Mutations at the interface of a minibinder with maltose O-acetyltransferase

The starting design is an 83-residue minibinder that lays its first and seventh strands alongside strands of maltose O-acetyltransferase from Erysipelotrichaceae. All structures here are models, and the binding effects estimated from them have not been tested experimentally.

Target sequence, possibly one domain of the enzyme: MFNYGCVILDVCPVRIGEHTMIGPNTHIYTACHSLDSNERLLDVEFGKPVTIGKNVWIGGNCTILPGVTIRDNAVIGAGSVVTKDIPNDSIAIGNPARIKQK

Starting design: GAVFEFSVLHRGKTFTFAISDDWRARASDDAANPKTFRDADDDEVTAYPFTSGDKTYVIAFRHFKDGSIEISLYRREDARFLR

Residues belong to the binder unless labelled as the target's. The first strand makes backbone hydrogen bonds with target N3, C6 and I8, and the seventh with target V11, V14 and I16. W23 rests against target I16 and the following loop, while F64, D66, S68 and E70 surround target R15. Each design is made from, and compared with, the best so far, called the template.

Design 1 combines A2L, F6V and E70Q. A2 has no lasting contact, F6 touches target C6 and I8, and E70 meets target P13 and R15. Predicted stability is essentially unchanged, so the template stays. L2 reaches target Y4, V6 loses contact and Q70 keeps its partners, so gain and loss may cancel.

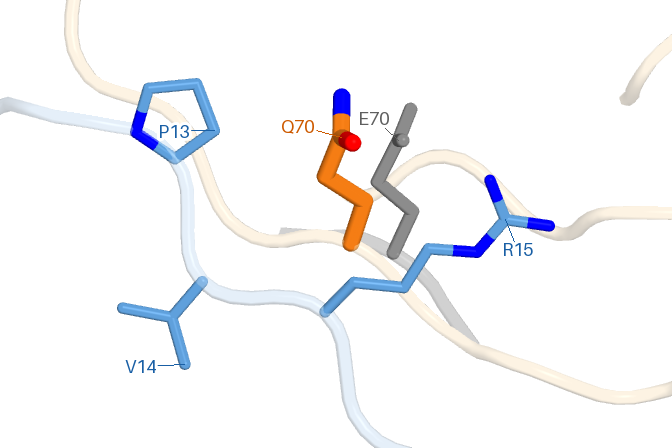
E70Q beside target P13, V14 and R15, with the old side chain gray, the new one orange and target residues blue. These views use one predicted model apiece and draw its polar contacts as dashes; the description keeps to bonds found in a majority of the models.

Design 2 carries F4N and L9I. F4 grazes target N3 and T20, while L9 touches target L9 and pairs with the backbone of target I8. The mutations are predicted to stabilize the complex, and both enter the template. In a shifted pose, N4, F6 and W23 meet target F2, and I9 adds contact with target V7 and a backbone bond to target D10. Isoleucine's preference for strands may contribute.

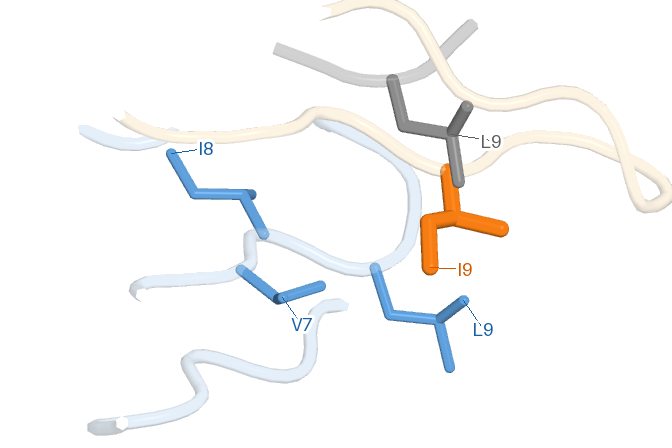
L9I with target V7, I8 and L9.

Design 3 introduces N4W and S7L, where N4 touches target F2 and S7 pairs with target C6 and I8. The prediction is a less stable complex. W4 moves against target I16 and T20 to I22, and L7 pairs with target V7 instead, suggesting that the strand slips out of register.

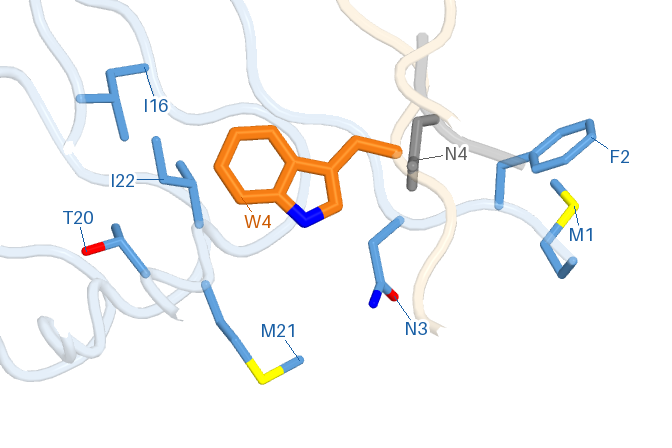
N4W among target F2, I16, T20, M21 and I22.

In design 4, H10Y and E70R alter a hydrogen-bond partner of target D10 and a neighbor of target P13 and R15. Together they are predicted to destabilize the complex greatly. Y10 touches target D10 and L35 without that bond, and R70 loses target R15, plausibly through charge repulsion.

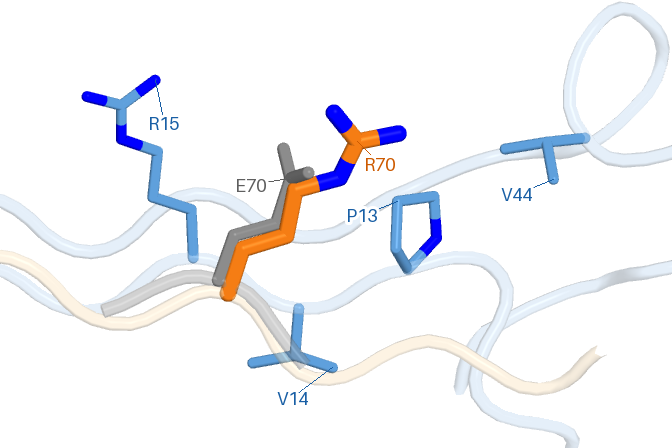
E70R near target P13, R15 and V44.

Design 5 makes N4F, E5S and I9R. N4 touches target F2, E5 has only marginal contacts, and I9 lies along target V7 to D10. The set is predicted to destabilize the complex. The binder shifts, with F4 on target I16 and I22 and S5 on target Y4. R9 loses the backbone pairing, perhaps because a charged side chain suits this hydrophobic stretch poorly.

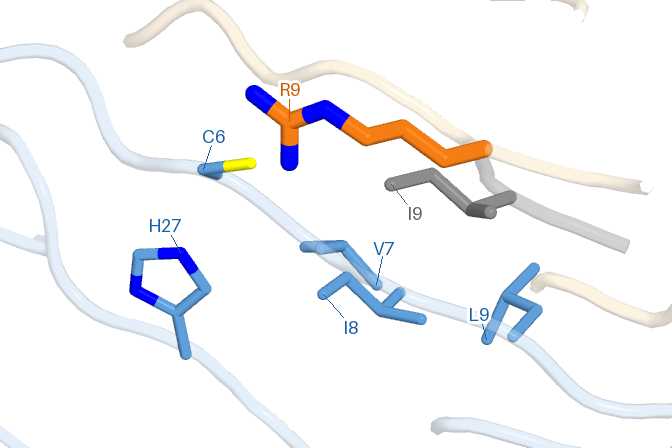
I9R alongside target V7, I8 and L9.

Design 6 contains V3G, D66T and L73Y. V3 touches target Y4, D66 forms a salt bridge with target R15, and L73 pairs with target V11. A large destabilization is predicted. The pose changes and these interactions fade, as does the bond from S68 to target R15. Losing the negative charge is one likely cause.

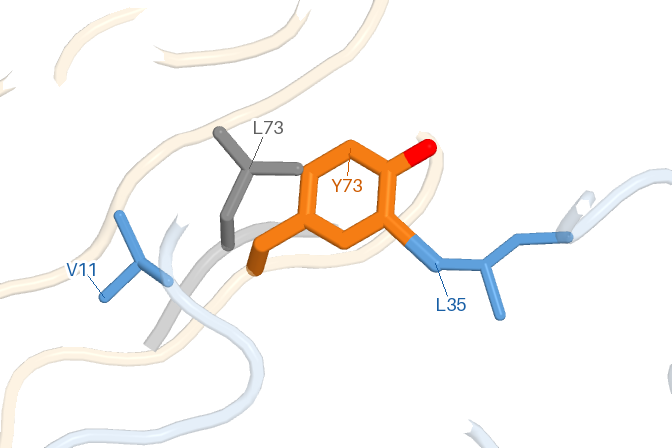
L73Y with target V11 and L35.

Design 7 applies S7T, I9F and I71Q to residues whose backbones pair with target C6, I8, D10 and V14. It is predicted to destabilize the complex severely. No reliable pose emerges, so contacts cannot explain the result.

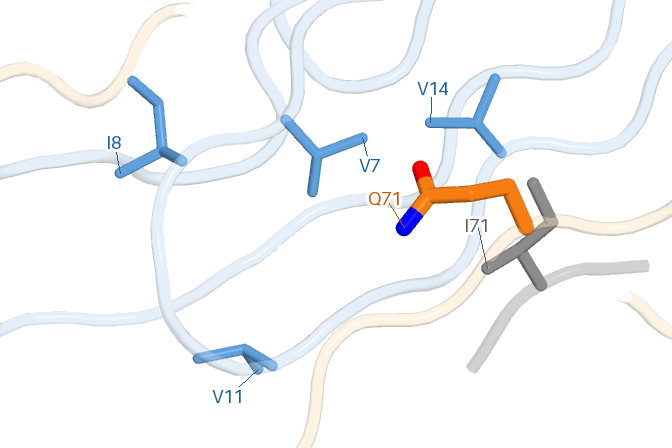
I71Q with target V7, I8, V11 and V14.

Design 8 brings together F6V, V8I and L73V. F6 touches target F2, C6 and I8, while V8 and L73 engage target V11. These mutations are predicted to stabilize the complex and are all carried forward. V6 adds target V7, I8 meets target I8, and V73 touches target V11 while pairing with target E45. Beta-branched side chains probably suit these strands, although F6V brought no net gain in the context of design 1.

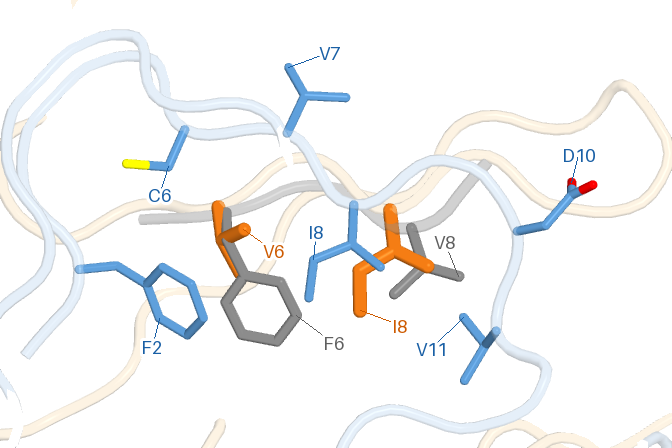
F6V and V8I against target F2, C6, V7, I8 and V11.

Design 9 tests H10F, I71V and V73N. All the original residues touch target V11, and H10 hydrogen-bonds to its backbone and to target E45. The modeled complex is destabilized. V71 keeps its contacts, but N73 pairs with target V11 rather than E45. F10 rests on target D10 and C32, and its inability to make histidine's hydrogen bonds may matter.

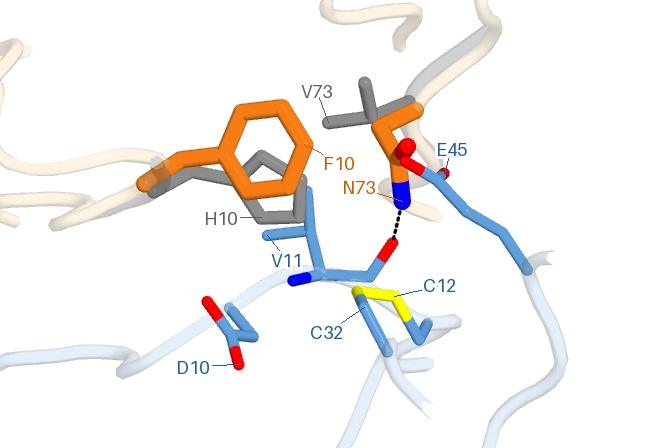
H10F and V73N near target D10, V11, C32 and E45.

Design 10 has G1I, H10W and W23H. G1 grazes target Y4, H10 bonds to target V11 and E45, and W23 covers target M1, F2, I16 and G17. Predicted stability falls sharply. I1 finds no lasting partner, W10 retains only target D10, and H23 only bonds to the backbone of target M1. Lost hydrogen bonds and lost hydrophobic cover probably both count.

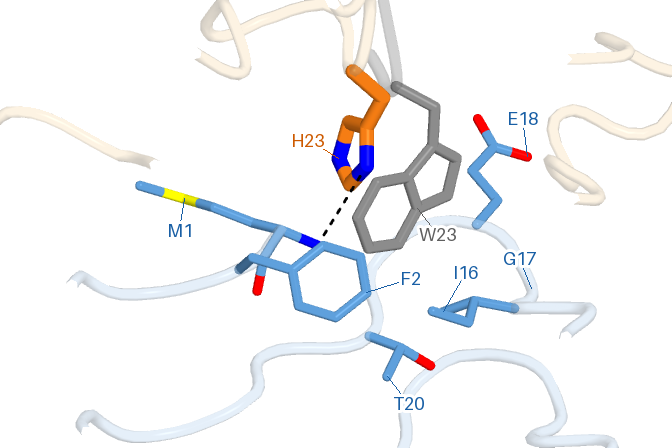
W23H with target M1, F2, I16 and G17.

Design 11 combines V6A, E70R and R80S. V6 contacts target F2 and C6 to I8, E70 contacts target P13 and R15, and R80 skims target D43. The combination is predicted to destabilize the complex strongly. A6 no longer reaches target V7 or I8, and S80 is disengaged. R70 stays against target R15, again suggesting an unfavorable meeting of like charges.

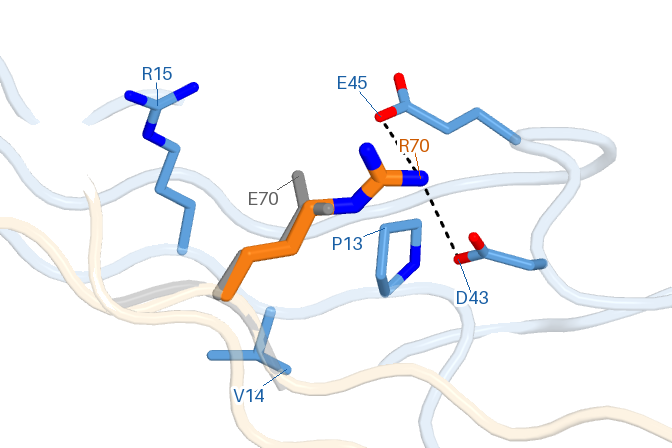
E70R near target P13, R15, D43 and E45.

In design 12, the mutations are N4H, I8K and I71T. N4 now only brushes target M1 and F2, I8 touches target I8, and I71 engages target V11 and V14. The complex is predicted to be far less stable, and the binder cannot be placed with confidence. Polar replacements for hydrophobic contacts are a possible cause.

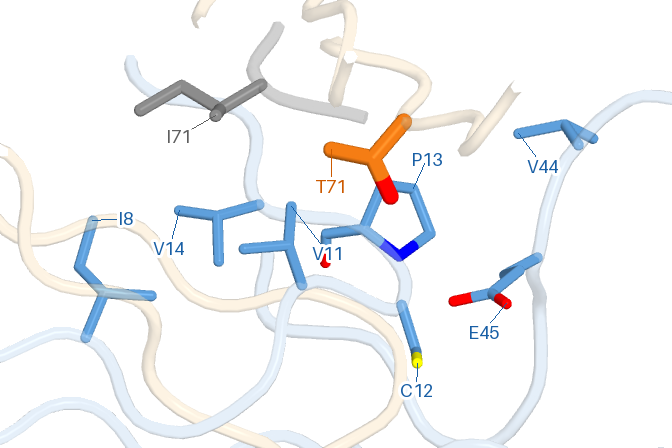
I71T laid onto the template's pose, near target I8, V11 and V14.

Design 13 joins N4H with I71F and R75Y. N4 and I71 sit as just described, while R75 touches target R40 and bonds to the backbone of target L42 and D43. Destabilization is predicted. H4 meets target M1 to N3 and F71 gains hydrophobic partners, yet Y75 merely grazes target E39, and H10 releases target V11 and E45. These losses apparently outweigh the added packing.

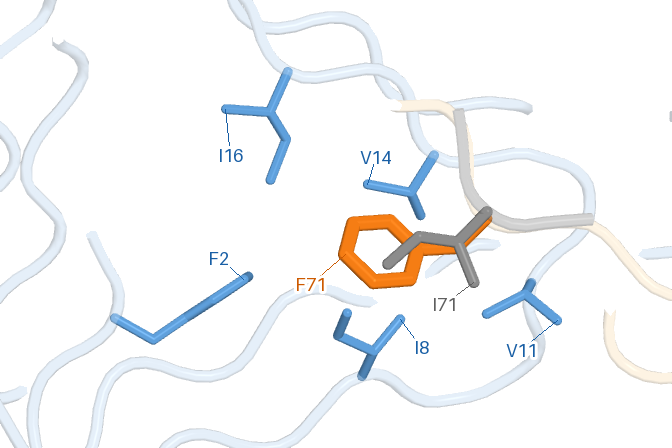
I71F among target F2, I8, V11, V14 and I16.

Design 14 uses S72R and R80D. S72 lightly touches target V11, P13 and V44, and R80 skims target D43. The pair is predicted to leave stability about the same and is not retained. R72 settles against target P13 and D80 has no stable partner. Lost backbone bonds to target D43 and E45 may offset the new contact.

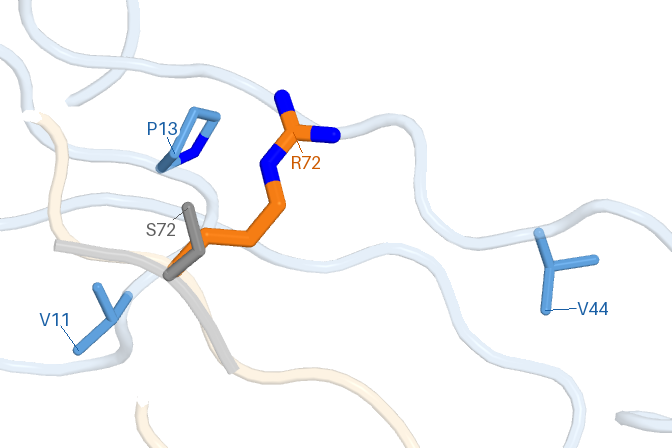
S72R beside target V11, P13 and V44.

Design 15 carries S68N, E70L and I71Y. S68 and E70 contact target R15, and I71 engages target V11 and V14. The mutations are predicted to destabilize the complex markedly, leaving a pose too uncertain to reveal why.

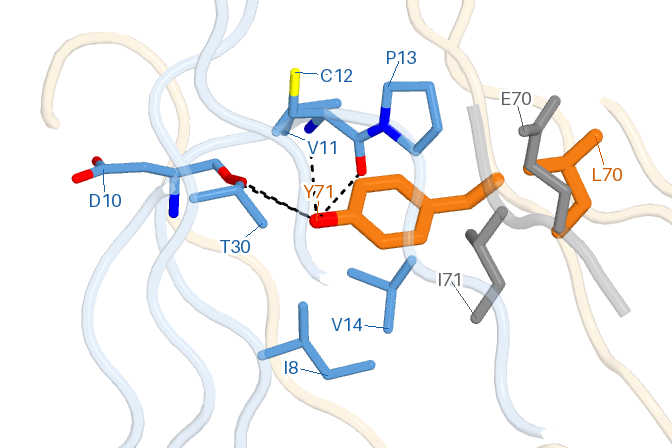
I71Y and E70L with target I8, V11, P13 and V14.

Design 16 introduces D21I, E70Q and R75Q. D21 brushes target M1, E70 meets target P13 and R15, and R75 holds target R40, L42 and D43. The complex is expected to lose stability. Q70 keeps its contacts, whereas I21 and Q75 have no persistent ones. Since E70Q was tolerated in design 1, losing R75 seems the likelier cause.

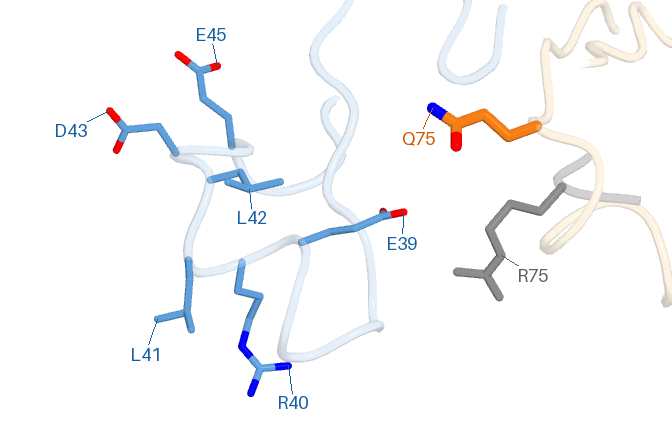
R75Q near target R40, L42 and D43.

Design 17 pairs V6Q with W23Y, changing residues that both lie against target F2. They are predicted to destabilize the complex. As the binder shifts, Q6 bonds to the backbone of target F2 and N3 but leaves target V7 and I8, and Y23 loses target M1. The new bonds seem not to repay the lost hydrophobic contact.

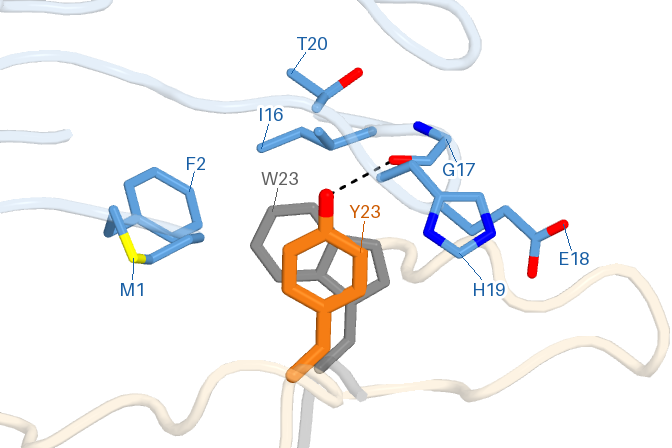
W23Y with target M1, F2, I16 and G17.

Design 18 makes W23L, S68R and R75H, at residues that respectively engage the patch around target F2, target R15 and the loop at target D43. A large drop in stability is predicted. Without a trustworthy pose, no particular contact can be blamed.

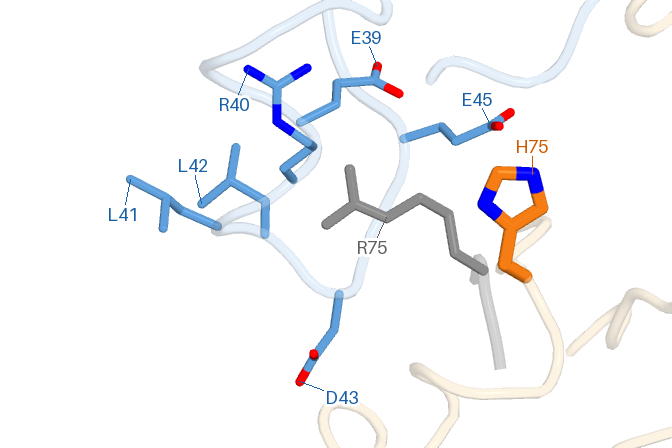
R75H laid onto the template's pose, near target R40, L42 and D43.

Design 19 combines I8W and D66E, where I8 touches target I8 and D66 forms the salt bridge to target R15. The pair is predicted to destabilize the complex greatly. E66 preserves the bridge, but W8 only skims target I8 to D10, and H10 loses target V11 and E45. Tryptophan may be too bulky here.

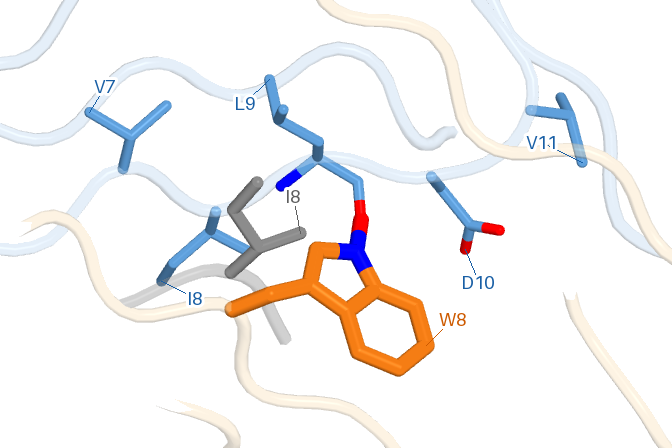
I8W alongside target V7 to V11.

The best design overall is design 8, which carries F4N, F6V, V8I, L9I and L73V. Its interface is modeled with confidence, and its complex is predicted to be far more stable than the starting one.

Final design: GAVNEVSIIHRGKTFTFAISDDWRARASDDAANPKTFRDADDDEVTAYPFTSGDKTYVIAFRHFKDGSIEISVYRREDARFLR

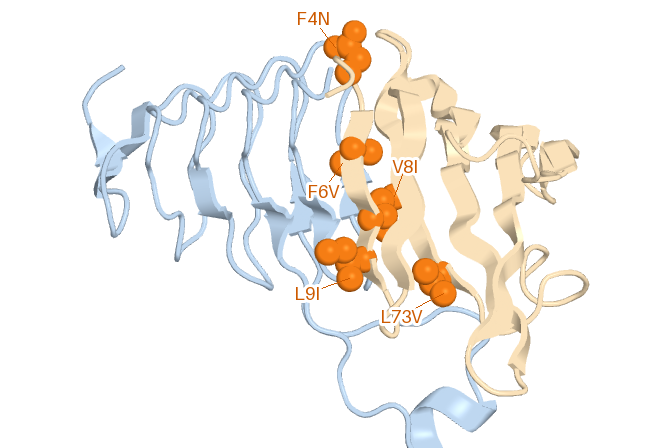
The final complex, with the target pale blue, the binder pale orange and side chains that differ from the start as orange spheres.

Against this target, the predictions favor backbone pairing through binder positions 7, 9, 69, 71 and 73, supported by beta-branched hydrophobic side chains: V6, I8, I9, I71 and V73. They also favor tryptophan at 23 to cover target M1, F2 and I16, histidine at 10 to hydrogen-bond with target V11 and E45, and arginine at 75 against the backbone around target L42. Target R15 is best matched by an acid at 66, serine at 68 and glutamate, or possibly glutamine, at 70.

Because the mutations come in groups, these individual preferences remain inferences. With that caution, the predictions argue against large aromatic residues at 4, 8, 10 and 71, polar or charged replacements at 6, 8, 9 and 71, smaller side chains at 23, and arginine at 70.